Student: A phenylalanine sits almost at the tip of the target's N-terminal loop. How does the binder meet it? The target is Clp protease from Micrococcales: MFEKFAKDAREAVVRAQDEGRALGADRIGTEHVLLGMVRTPDTVAARALERLGLHHAEVLATVRTLPAHAIDADALAGVGIDLDAVRAQVEASFGPGALDTPPPTRGSTGHLPFEPASKKLLEIALREAVRCKHRRIDTGHLLLAVARLDDTTAYRVLSSLGVGPAAVRESVTAVWADVPVG
The starting design is a 91-residue minibinder: SEDELFLRFFLYGDSEEDFVEGLIIQMAMKQPEPSEEEVEELEEELSEEDIEELERILDKNMPGLSPEERERMFRRMMKLMRELKEEMAAQ

A model of the two together, with the target as the first chain:
Amino acid sequence: MFEKFAKDAREAVVRAQDEGRALGADRIGTEHVLLGMVRTPDTVAARALERLGLHHAEVLATVRTLPAHAIDADALAGVGIDLDAVRAQVEASFGPGALDTPPPTRGSTGHLPFEPASKKLLEIALREAVRCKHRRIDTGHLLLAVARLDDTTAYRVLSSLGVGPAAVRESVTAVWADVPVG
Amino acid sequence: SEDELFLRFFLYGDSEEDFVEGLIIQMAMKQPEPSEEEVEELEEELSEEDIEELERILDKNMPGLSPEERERMFRRMMKLMRELKEEMAAQ
Repeated sequence: MFEKFAKDAREAVVRAQDEGRALGADRIGTEHVLLGMVRTPDTVAARALERLGLHHAEVLATVRTLPAHAIDADALAGVGIDLDAVRAQVEASFGPGALDTPPPTRGSTGHLPFEPASKKLLEIALREAVRCKHRRIDTGHLLLAVARLDDTTAYRVLSSLGVGPAAVRESVTAVWADVPVG
Repeated sequence: SEDELFLRFFLYGDSEEDFVEGLIIQMAMKQPEPSEEEVEELEEELSEEDIEELERILDKNMPGLSPEERERMFRRMMKLMRELKEEMAAQ
């Protein structure tokens, strides 16, 4: 019974990289995954928030006003850690390409690491799909996962916008009733 | 290594299965090791299809494990599978 990620959920996680880079982040936090979920209006999550009168722009504005939990590159530089130098040292020690995987189709820029809370978000989304008896994990399950993780930046963003767990569940359920999964 | 595995499945995986498989492995790594009695229960509770799928995922994604490491990881994956099935049934 292994659940699969629907196209919109996979693309939302991919878009989180772009959202984090656009905000100058050095790690992908739950707020960037949330932004990726709602970046386009056709996802389950975007439609669920639209039912509540919210779009990507409101979420983005709120993310910009809340403190991030990620360690920034300037803090690492202050302790003498340089990410390019670490990469070079590993390649010098283990050979060229020791840290590489096959390049993505988007080009050669490095990918930002995910915060532990962002990985937990994906785990909870899988558990939501299992609990709902769904065979595919869509952005609705990702949004439900945000609503369950009350110690995350994404949760604080929704809460700041007046969106609580009951509203998320009700809105996601309504979207699923209008646009069947799969 | 954990971050490396996640990035590999997320950014370079070509299918929905690769990403879910990586997530399953990461979740299983957090499981405590089951006792021998618990393993016997897990093998009775899980279908042969479930067991075969776990073995396929493990061998595909972690082919470099020693036989002992593979067995420990497989047992954790069975424990996770039961946990997920229990969550499904609790509705």

Tutor: The structures and binding effects here are all computed predictions, not measurements. That residue, target Phe2, lies among binder Ile24, Glu53, Leu54, Ile57 and Met81. The binder's first two helices also cover target Phe5, Phe114, Leu122 and Leu126, with salt bridges nearby. Each mutant carries replacements in the binder and is compared with the incumbent, the best design so far.

Student: How is predicted binding affected by Leu11Tyr with Leu23His?

Tutor: Very negatively. In the incumbent, Leu11 on helix 1 touches target His111, while Leu23 on helix 2 nestles against target Phe5, Leu122, Glu123 and Leu126. The mutant has no reliable bound structure. Polar histidine may suit that largely greasy patch poorly, but either replacement could be responsible.

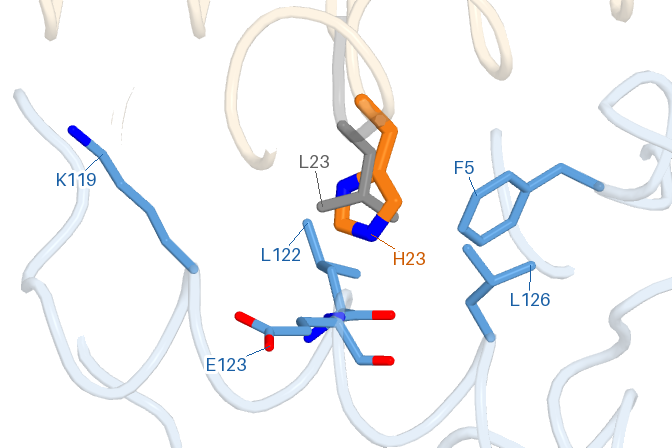
Leu23His is shown with the old side chain gray, the new one orange, and target residues including Phe5, Leu122 and Leu126 blue. Dashes in these pictures mark polar contacts in a single prediction; the description keeps to bonds found in a majority of the models.

Student: With Glu53Met and Leu84Val, would the modelled binder hold on more firmly?

Tutor: No, far less firmly, and its placement becomes uncertain. Glu53 on helix 4 originally rests against target Phe2, and Leu84 on helix 5 against target Leu126 and Arg127. Valine is shorter and less suited to helices, which might matter, though its effect isn't separated from methionine's.

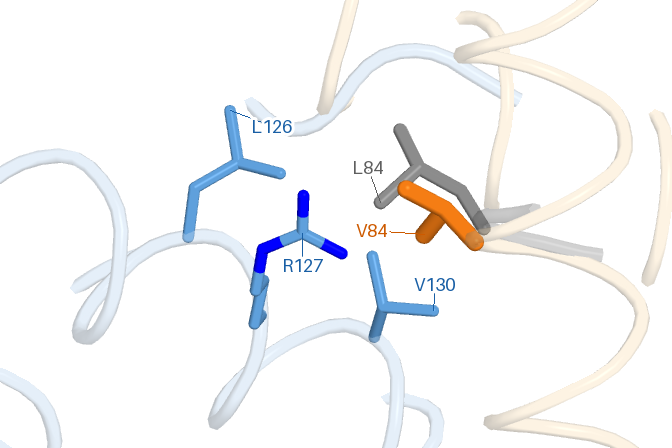
Leu84Val is laid onto the earlier design's pose beside target Leu126, Arg127 and Val130.

Student: Would Glu16Asp make it bind any differently?

Tutor: No, essentially no differently in the prediction. On helix 2, glutamate touches target Phe5 and Arg10 and pairs with target Arg136. Aspartate keeps the Phe5 contact, pairs with Arg10 instead and hydrogen-bonds to the backbone of target Lys7. The new arrangement seems to compensate for the old.

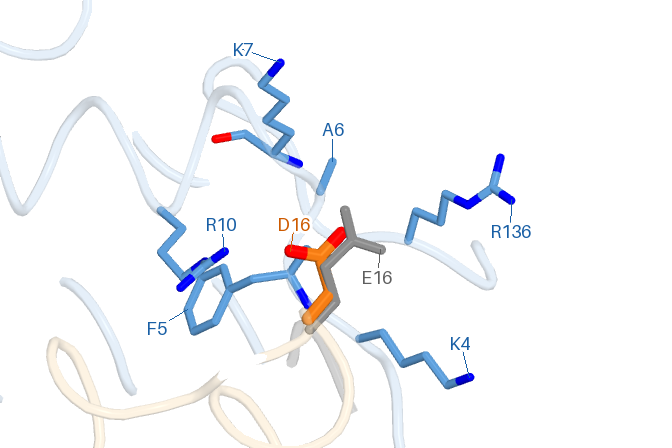
Glu16Asp appears with target Phe5, Lys7, Arg10 and Arg136.

Student: Does Phe6Met with Met88Leu give the target a stronger partner?

Tutor: No, a much weaker one is predicted. Phe6 on helix 1 lies against target Phe114, Lys119 and Leu122, and Met88 on helix 5 reaches target Met1 and Lys133. Losing the aromatic ring could be costly, but with paired replacements and no trustworthy model of the complex, that is conjecture.

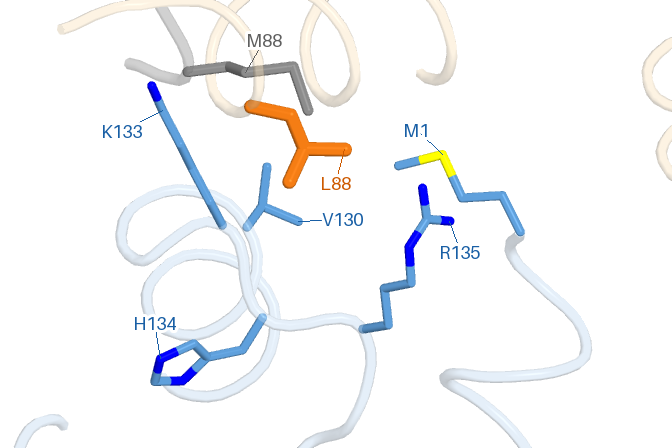
Met88Leu is shown near target Met1, Val130 and Lys133.

Student: What does Lys30Arg do to computed binding?

Tutor: Nothing much, so the starting design remains the incumbent. Either side chain makes a salt bridge from helix 2 to target Glu123, consistent with their shared positive charge.

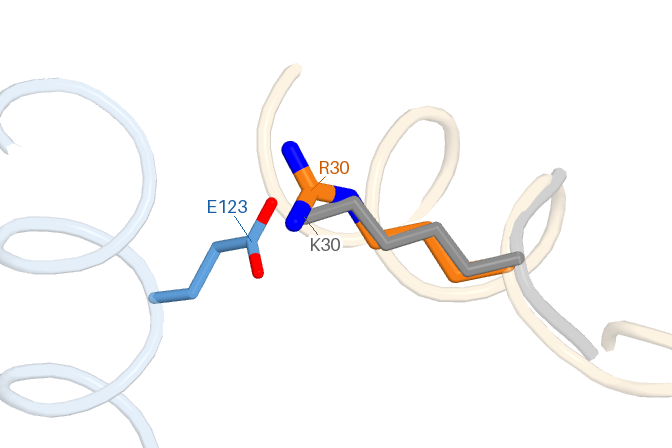
Lys30Arg is shown beside target Glu123.

Student: Would the grip be firmer with Val20Ser and Met88Ala?

Tutor: Yes, it is predicted to be firmer, and both carry forward. Val20 on helix 2 leans on target Glu3, Lys4 and Phe5, whereas serine hydrogen-bonds to the backbone of Glu3 and Phe5. A small hydroxyl plausibly suits this loop's available backbone groups. Ala88 gives up target Met1 and only grazes target Val130 and Lys133, while binder Leu84 gains contact with target Phe2. Neither replacement can be credited alone.

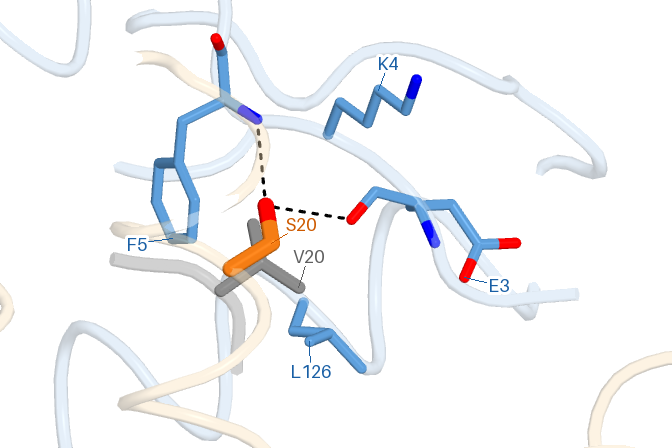
Val20Ser appears with target Glu3, Lys4 and Phe5.

Student: Would Ser20Tyr leave it binding differently from this incumbent?

Tutor: Yes, more weakly in the model. Tyrosine spreads over target Phe2, Glu3, Lys4 and Leu126, keeping the backbone hydrogen bond to Glu3 but losing the one to target Phe5. The added surface apparently cannot replace serine's close fit.

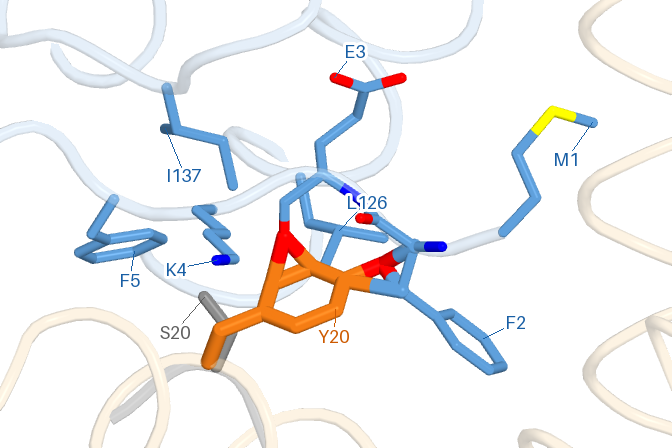
Ser20Tyr is shown among target Phe2, Glu3, Lys4, Phe5 and Leu126.

Student: Can you tell me whether Ile57Trp with Glu87Gln makes a stronger partner?

Tutor: It makes a far weaker one, by prediction. Tryptophan on helix 4 still touches target Phe2, as isoleucine does. On helix 5, glutamine turns a salt bridge with target Arg127 into a hydrogen bond and packing. Crowding around Phe2, the lost charge, or both might explain it.

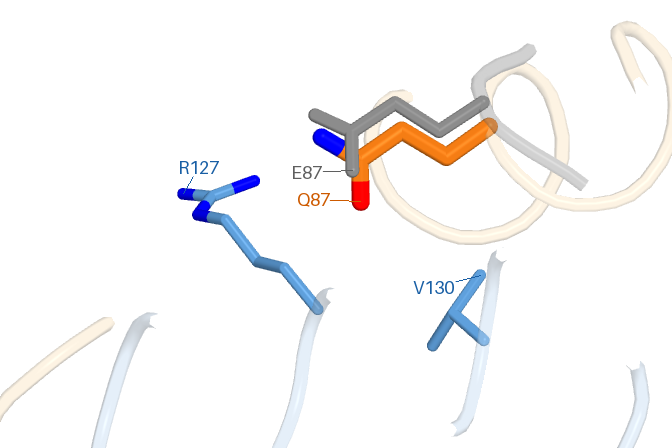
Glu87Gln appears beside target Arg127 and Val130.

Student: How do Phe6Gly and Leu23Lys affect predicted binding?

Tutor: Very negatively, with no dependable docking arrangement. Glycine removes the ring that meets target Phe114, Lys119 and Leu122, and can destabilize a helix. Lysine brings charge where leucine meets target Phe5, Leu122 and Leu126. Either could undermine the hydrophobic interface.

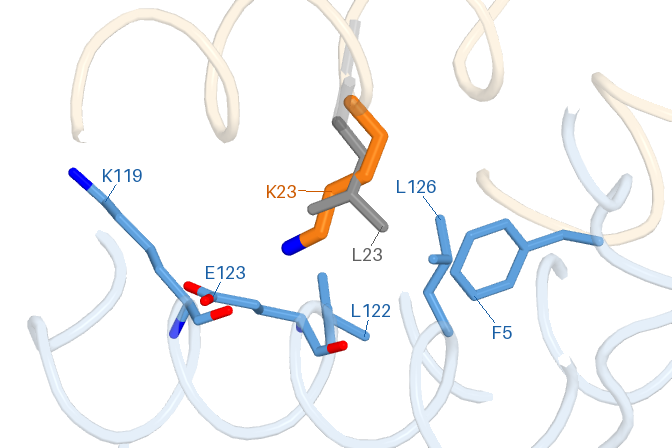
Leu23Lys is laid onto the earlier design's pose near target Phe5, Leu122 and Leu126.

Student: Given Leu11Gln and Gln26Tyr, would the binder hold more firmly?

Tutor: Yes, more firmly as computed, and this becomes the incumbent. Leu11 touches target Gln17, His111 and Phe114, while glutamine retains only His111. On helix 2, Gln26 hardly reaches target Lys119, but tyrosine settles against it. A ring can lie well along lysine's hydrocarbon stem, though the gain belongs to the pair.

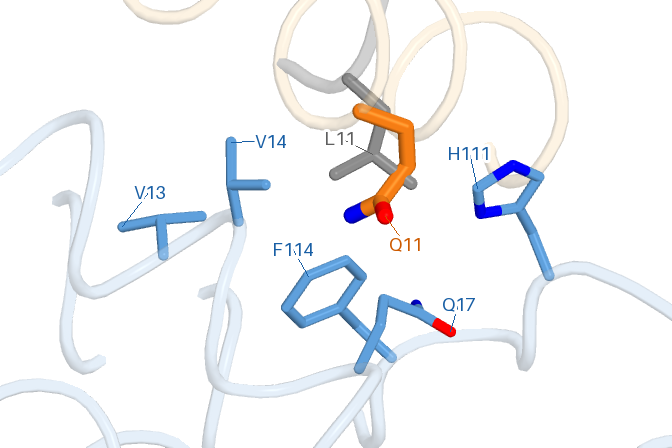
Leu11Gln is shown with target Gln17, His111 and Phe114.

Student: Would Leu23Tyr with Met81Ile change how it binds?

Tutor: Yes, it is expected to bind much more weakly. Tyrosine keeps leucine's partners and adds hydrogen bonds to the backbone of target Lys119, Leu122 and Glu123. Position 81 on helix 5 touches target Met1 and Phe2 either way. Binder Leu84 loses target Arg127, but the contacts don't readily explain so large a drop.

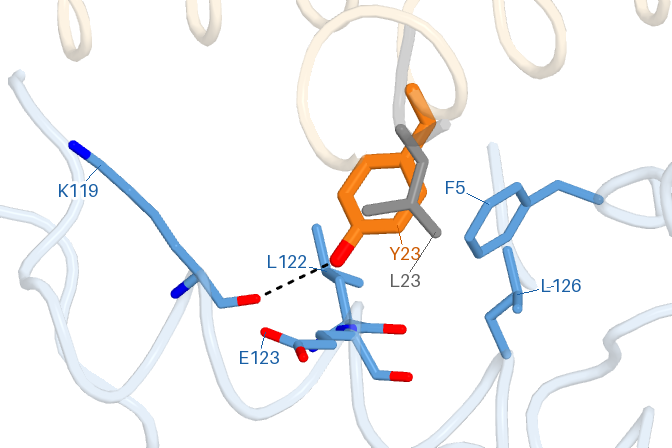
Leu23Tyr appears among target Phe5, Lys119, Leu122, Glu123 and Leu126.

Student: Does the target get a stronger partner from Ser20Tyr with Glu87Gln?

Tutor: No, a far weaker one in the prediction. Tyrosine touches target Phe2, Glu3, Lys4 and Leu126 without serine's backbone hydrogen bonds, and glutamine again forfeits the salt bridge to target Arg127. Binder Ile24 and Leu84 also lose target Phe2, suggesting that the loop sits differently.

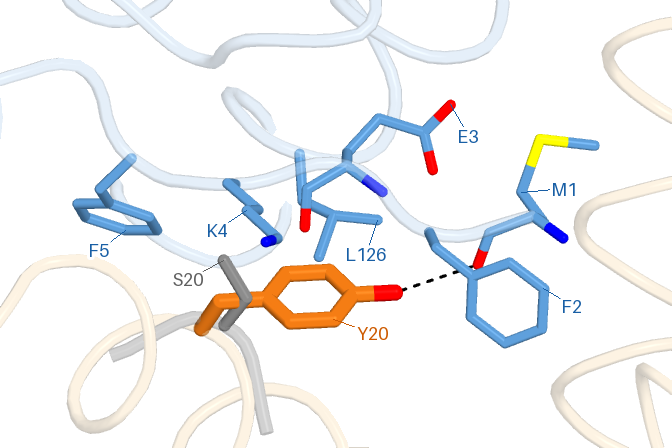
Ser20Tyr is drawn with target Phe2, Glu3, Lys4, Phe5 and Leu126.

Student: How does modelled binding respond to Glu87Asp with Ala88Met?

Tutor: It falls sharply. Aspartate keeps the salt bridge to target Arg127 but loses glutamate's packing against it. Methionine presses on target Val130 and Lys133, which alanine only brushes. The shorter acid or the restored bulk may be unfavorable, but the contacts don't settle which.

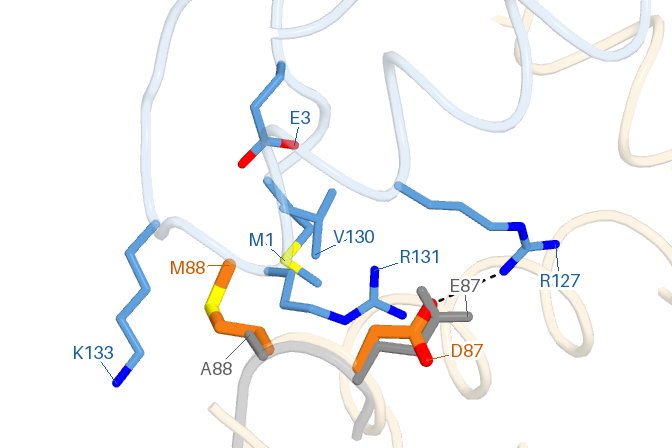
Ala88Met and Glu87Asp appear with target Arg127, Val130 and Lys133.

Student: Would this incumbent hold more firmly with Ser20Tyr alone?

Tutor: No, far less firmly, as modelled. Serine's hydrogen bonds to target Glu3 and Phe5 and its contact with target Lys4 disappear, leaving tyrosine against only target Leu126. Binder Ile57 also loses target Phe2. This replacement needs no help from Glu87Gln to cause a large predicted loss, probably because the ring is too bulky here.

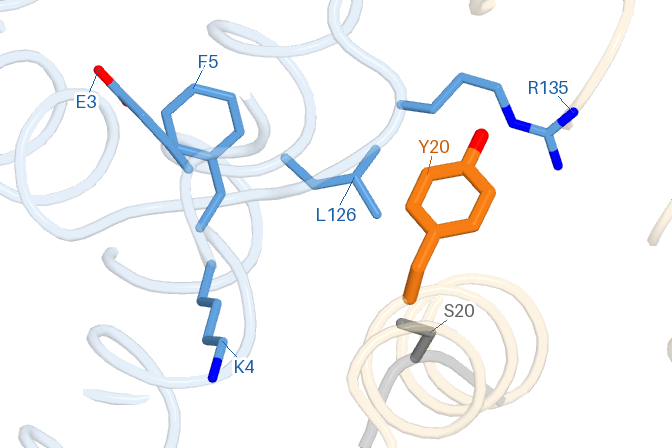
Ser20Tyr is shown near target Glu3, Lys4, Phe5 and Leu126.

Student: Would Tyr12Val with Phe19Met make any difference?

Tutor: No, essentially none to predicted binding, and the incumbent stays. Position 12 on helix 1 has no consistent target contact before or after. On helix 2, methionine keeps phenylalanine's contacts with target Phe5 and Arg10 but drops target Val13. A flexible hydrophobic side chain seems adequate there.

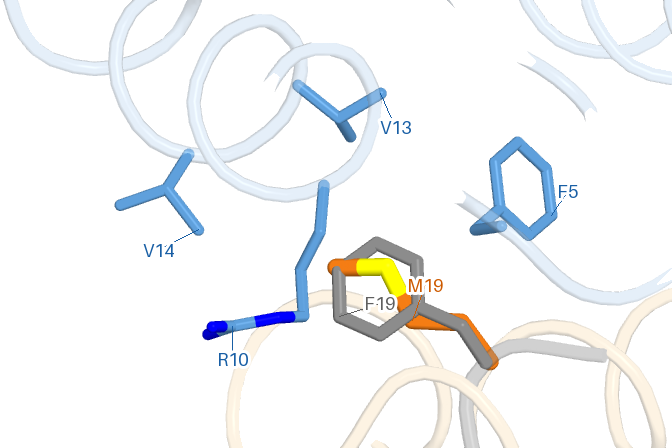
Phe19Met appears with target Phe5, Arg10, Val13 and Val14.

Student: Does Tyr12Met with Glu16Ile produce a stronger partner?

Tutor: No, a weaker one is computed. Position 12 still finds no lasting contact. Isoleucine touches target Lys4 through Lys7 and Arg10, but cannot make glutamate's salt bridges to target Arg10 and Arg136. Removing an acid from this basic patch is the likelier cause, although it isn't isolated.

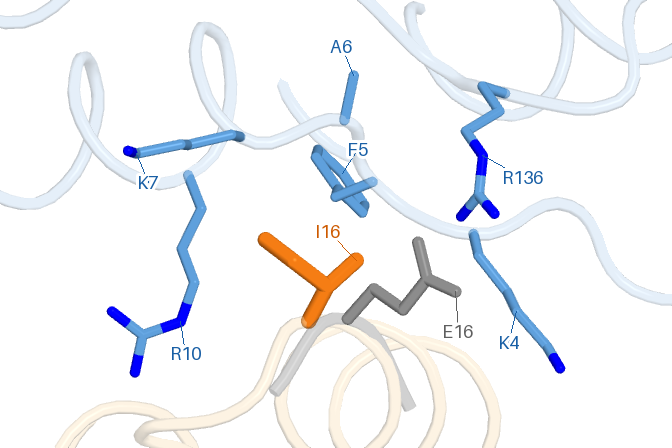
Glu16Ile is shown among target Lys4, Lys7, Arg10 and Arg136.

Student: How is predicted binding affected by Phe6Tyr with Glu16Asp?

Tutor: Negatively. Tyrosine retains phenylalanine's contacts with target Phe114, Lys119 and Leu122. Aspartate keeps the bridge to target Arg10, loses target Arg136 and bonds to the backbone of target Lys7. Since Glu16Asp alone is neutral in the starting design, tyrosine's hydroxyl is a suspect, but the background has changed.

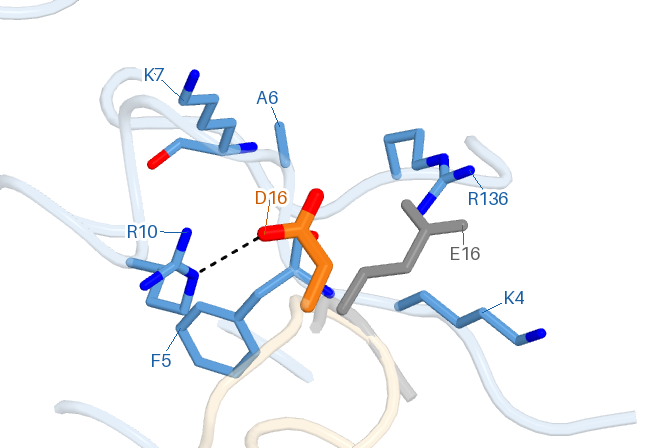
Glu16Asp is drawn with target Phe5, Ala6, Lys7, Arg10 and Arg136.

Student: With Leu54Ile, would the binder hold on more firmly?

Tutor: Yes, more firmly in the prediction, so the replacement is kept. Both side chains meet target Phe2 from helix 4. Meanwhile, binder Glu16 gains target Phe5, Ala6 and Lys7 while losing target Lys4 and Arg136, and binder Leu7 loses target Phe114. Isoleucine's branching may seat the loop better, though the contacts give no clear cause.

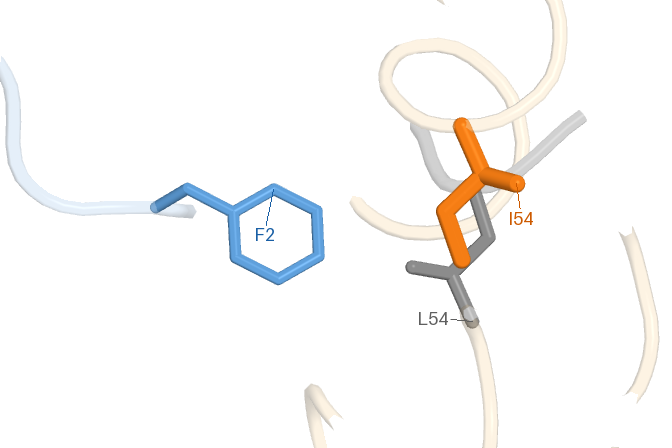
Leu54Ile is shown beside target Phe2.

Student: Which design is best overall?

Tutor: The one carrying Leu11Gln, Val20Ser, Gln26Tyr, Leu54Ile and Met88Ala. It is predicted to bind far better than the start, with a confidently modelled interface. Its sequence is: SEDELFLRFFQYGDSEEDFSEGLIIYMAMKQPEPSEEEVEELEEELSEEDIEEIERILDKNMPGLSPEERERMFRRMMKLMRELKEEAAAQ

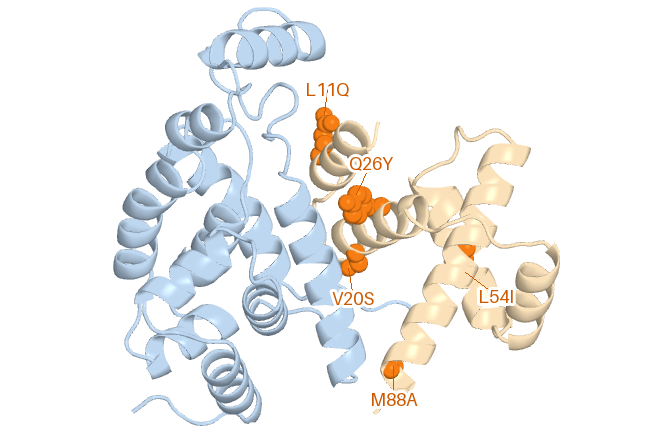
The whole final complex has the target in pale blue, the binder in pale orange, and side chains that differ from the start as orange spheres.

Student: What does this target want from a binder?

Tutor: The predictions favor a closely fitted hydrophobic surface. Binder Ile24, Ile54, Ile57, Leu80, Met81 and Leu84 surround target Phe2, with isoleucine preferred to leucine at 54. Binder Phe6 and Phe10 cover target Phe114 and Leu122, while binder Leu23 meets target Phe5, Leu122 and Leu126. Binder position 19 appears to accept either phenylalanine or methionine.

Around that core, they favor a small hydrogen-bonding residue at binder position 20 for the target's loop backbone, an acid at 16 facing target Arg10, and glutamate at 87 facing target Arg127. Ser20 with Ala88, and Gln11 with Tyr26, are supported as pairs.

The clearest thing to avoid is tyrosine at 20. Paired replacements also caution against changing Phe6 or Leu23, enlarging Ile57, shortening Leu84 or Glu87, and removing the charge at 16 or 87. Extra contacts alone do not ensure better predicted binding: the side chain's size and polarity need to suit the patch it faces.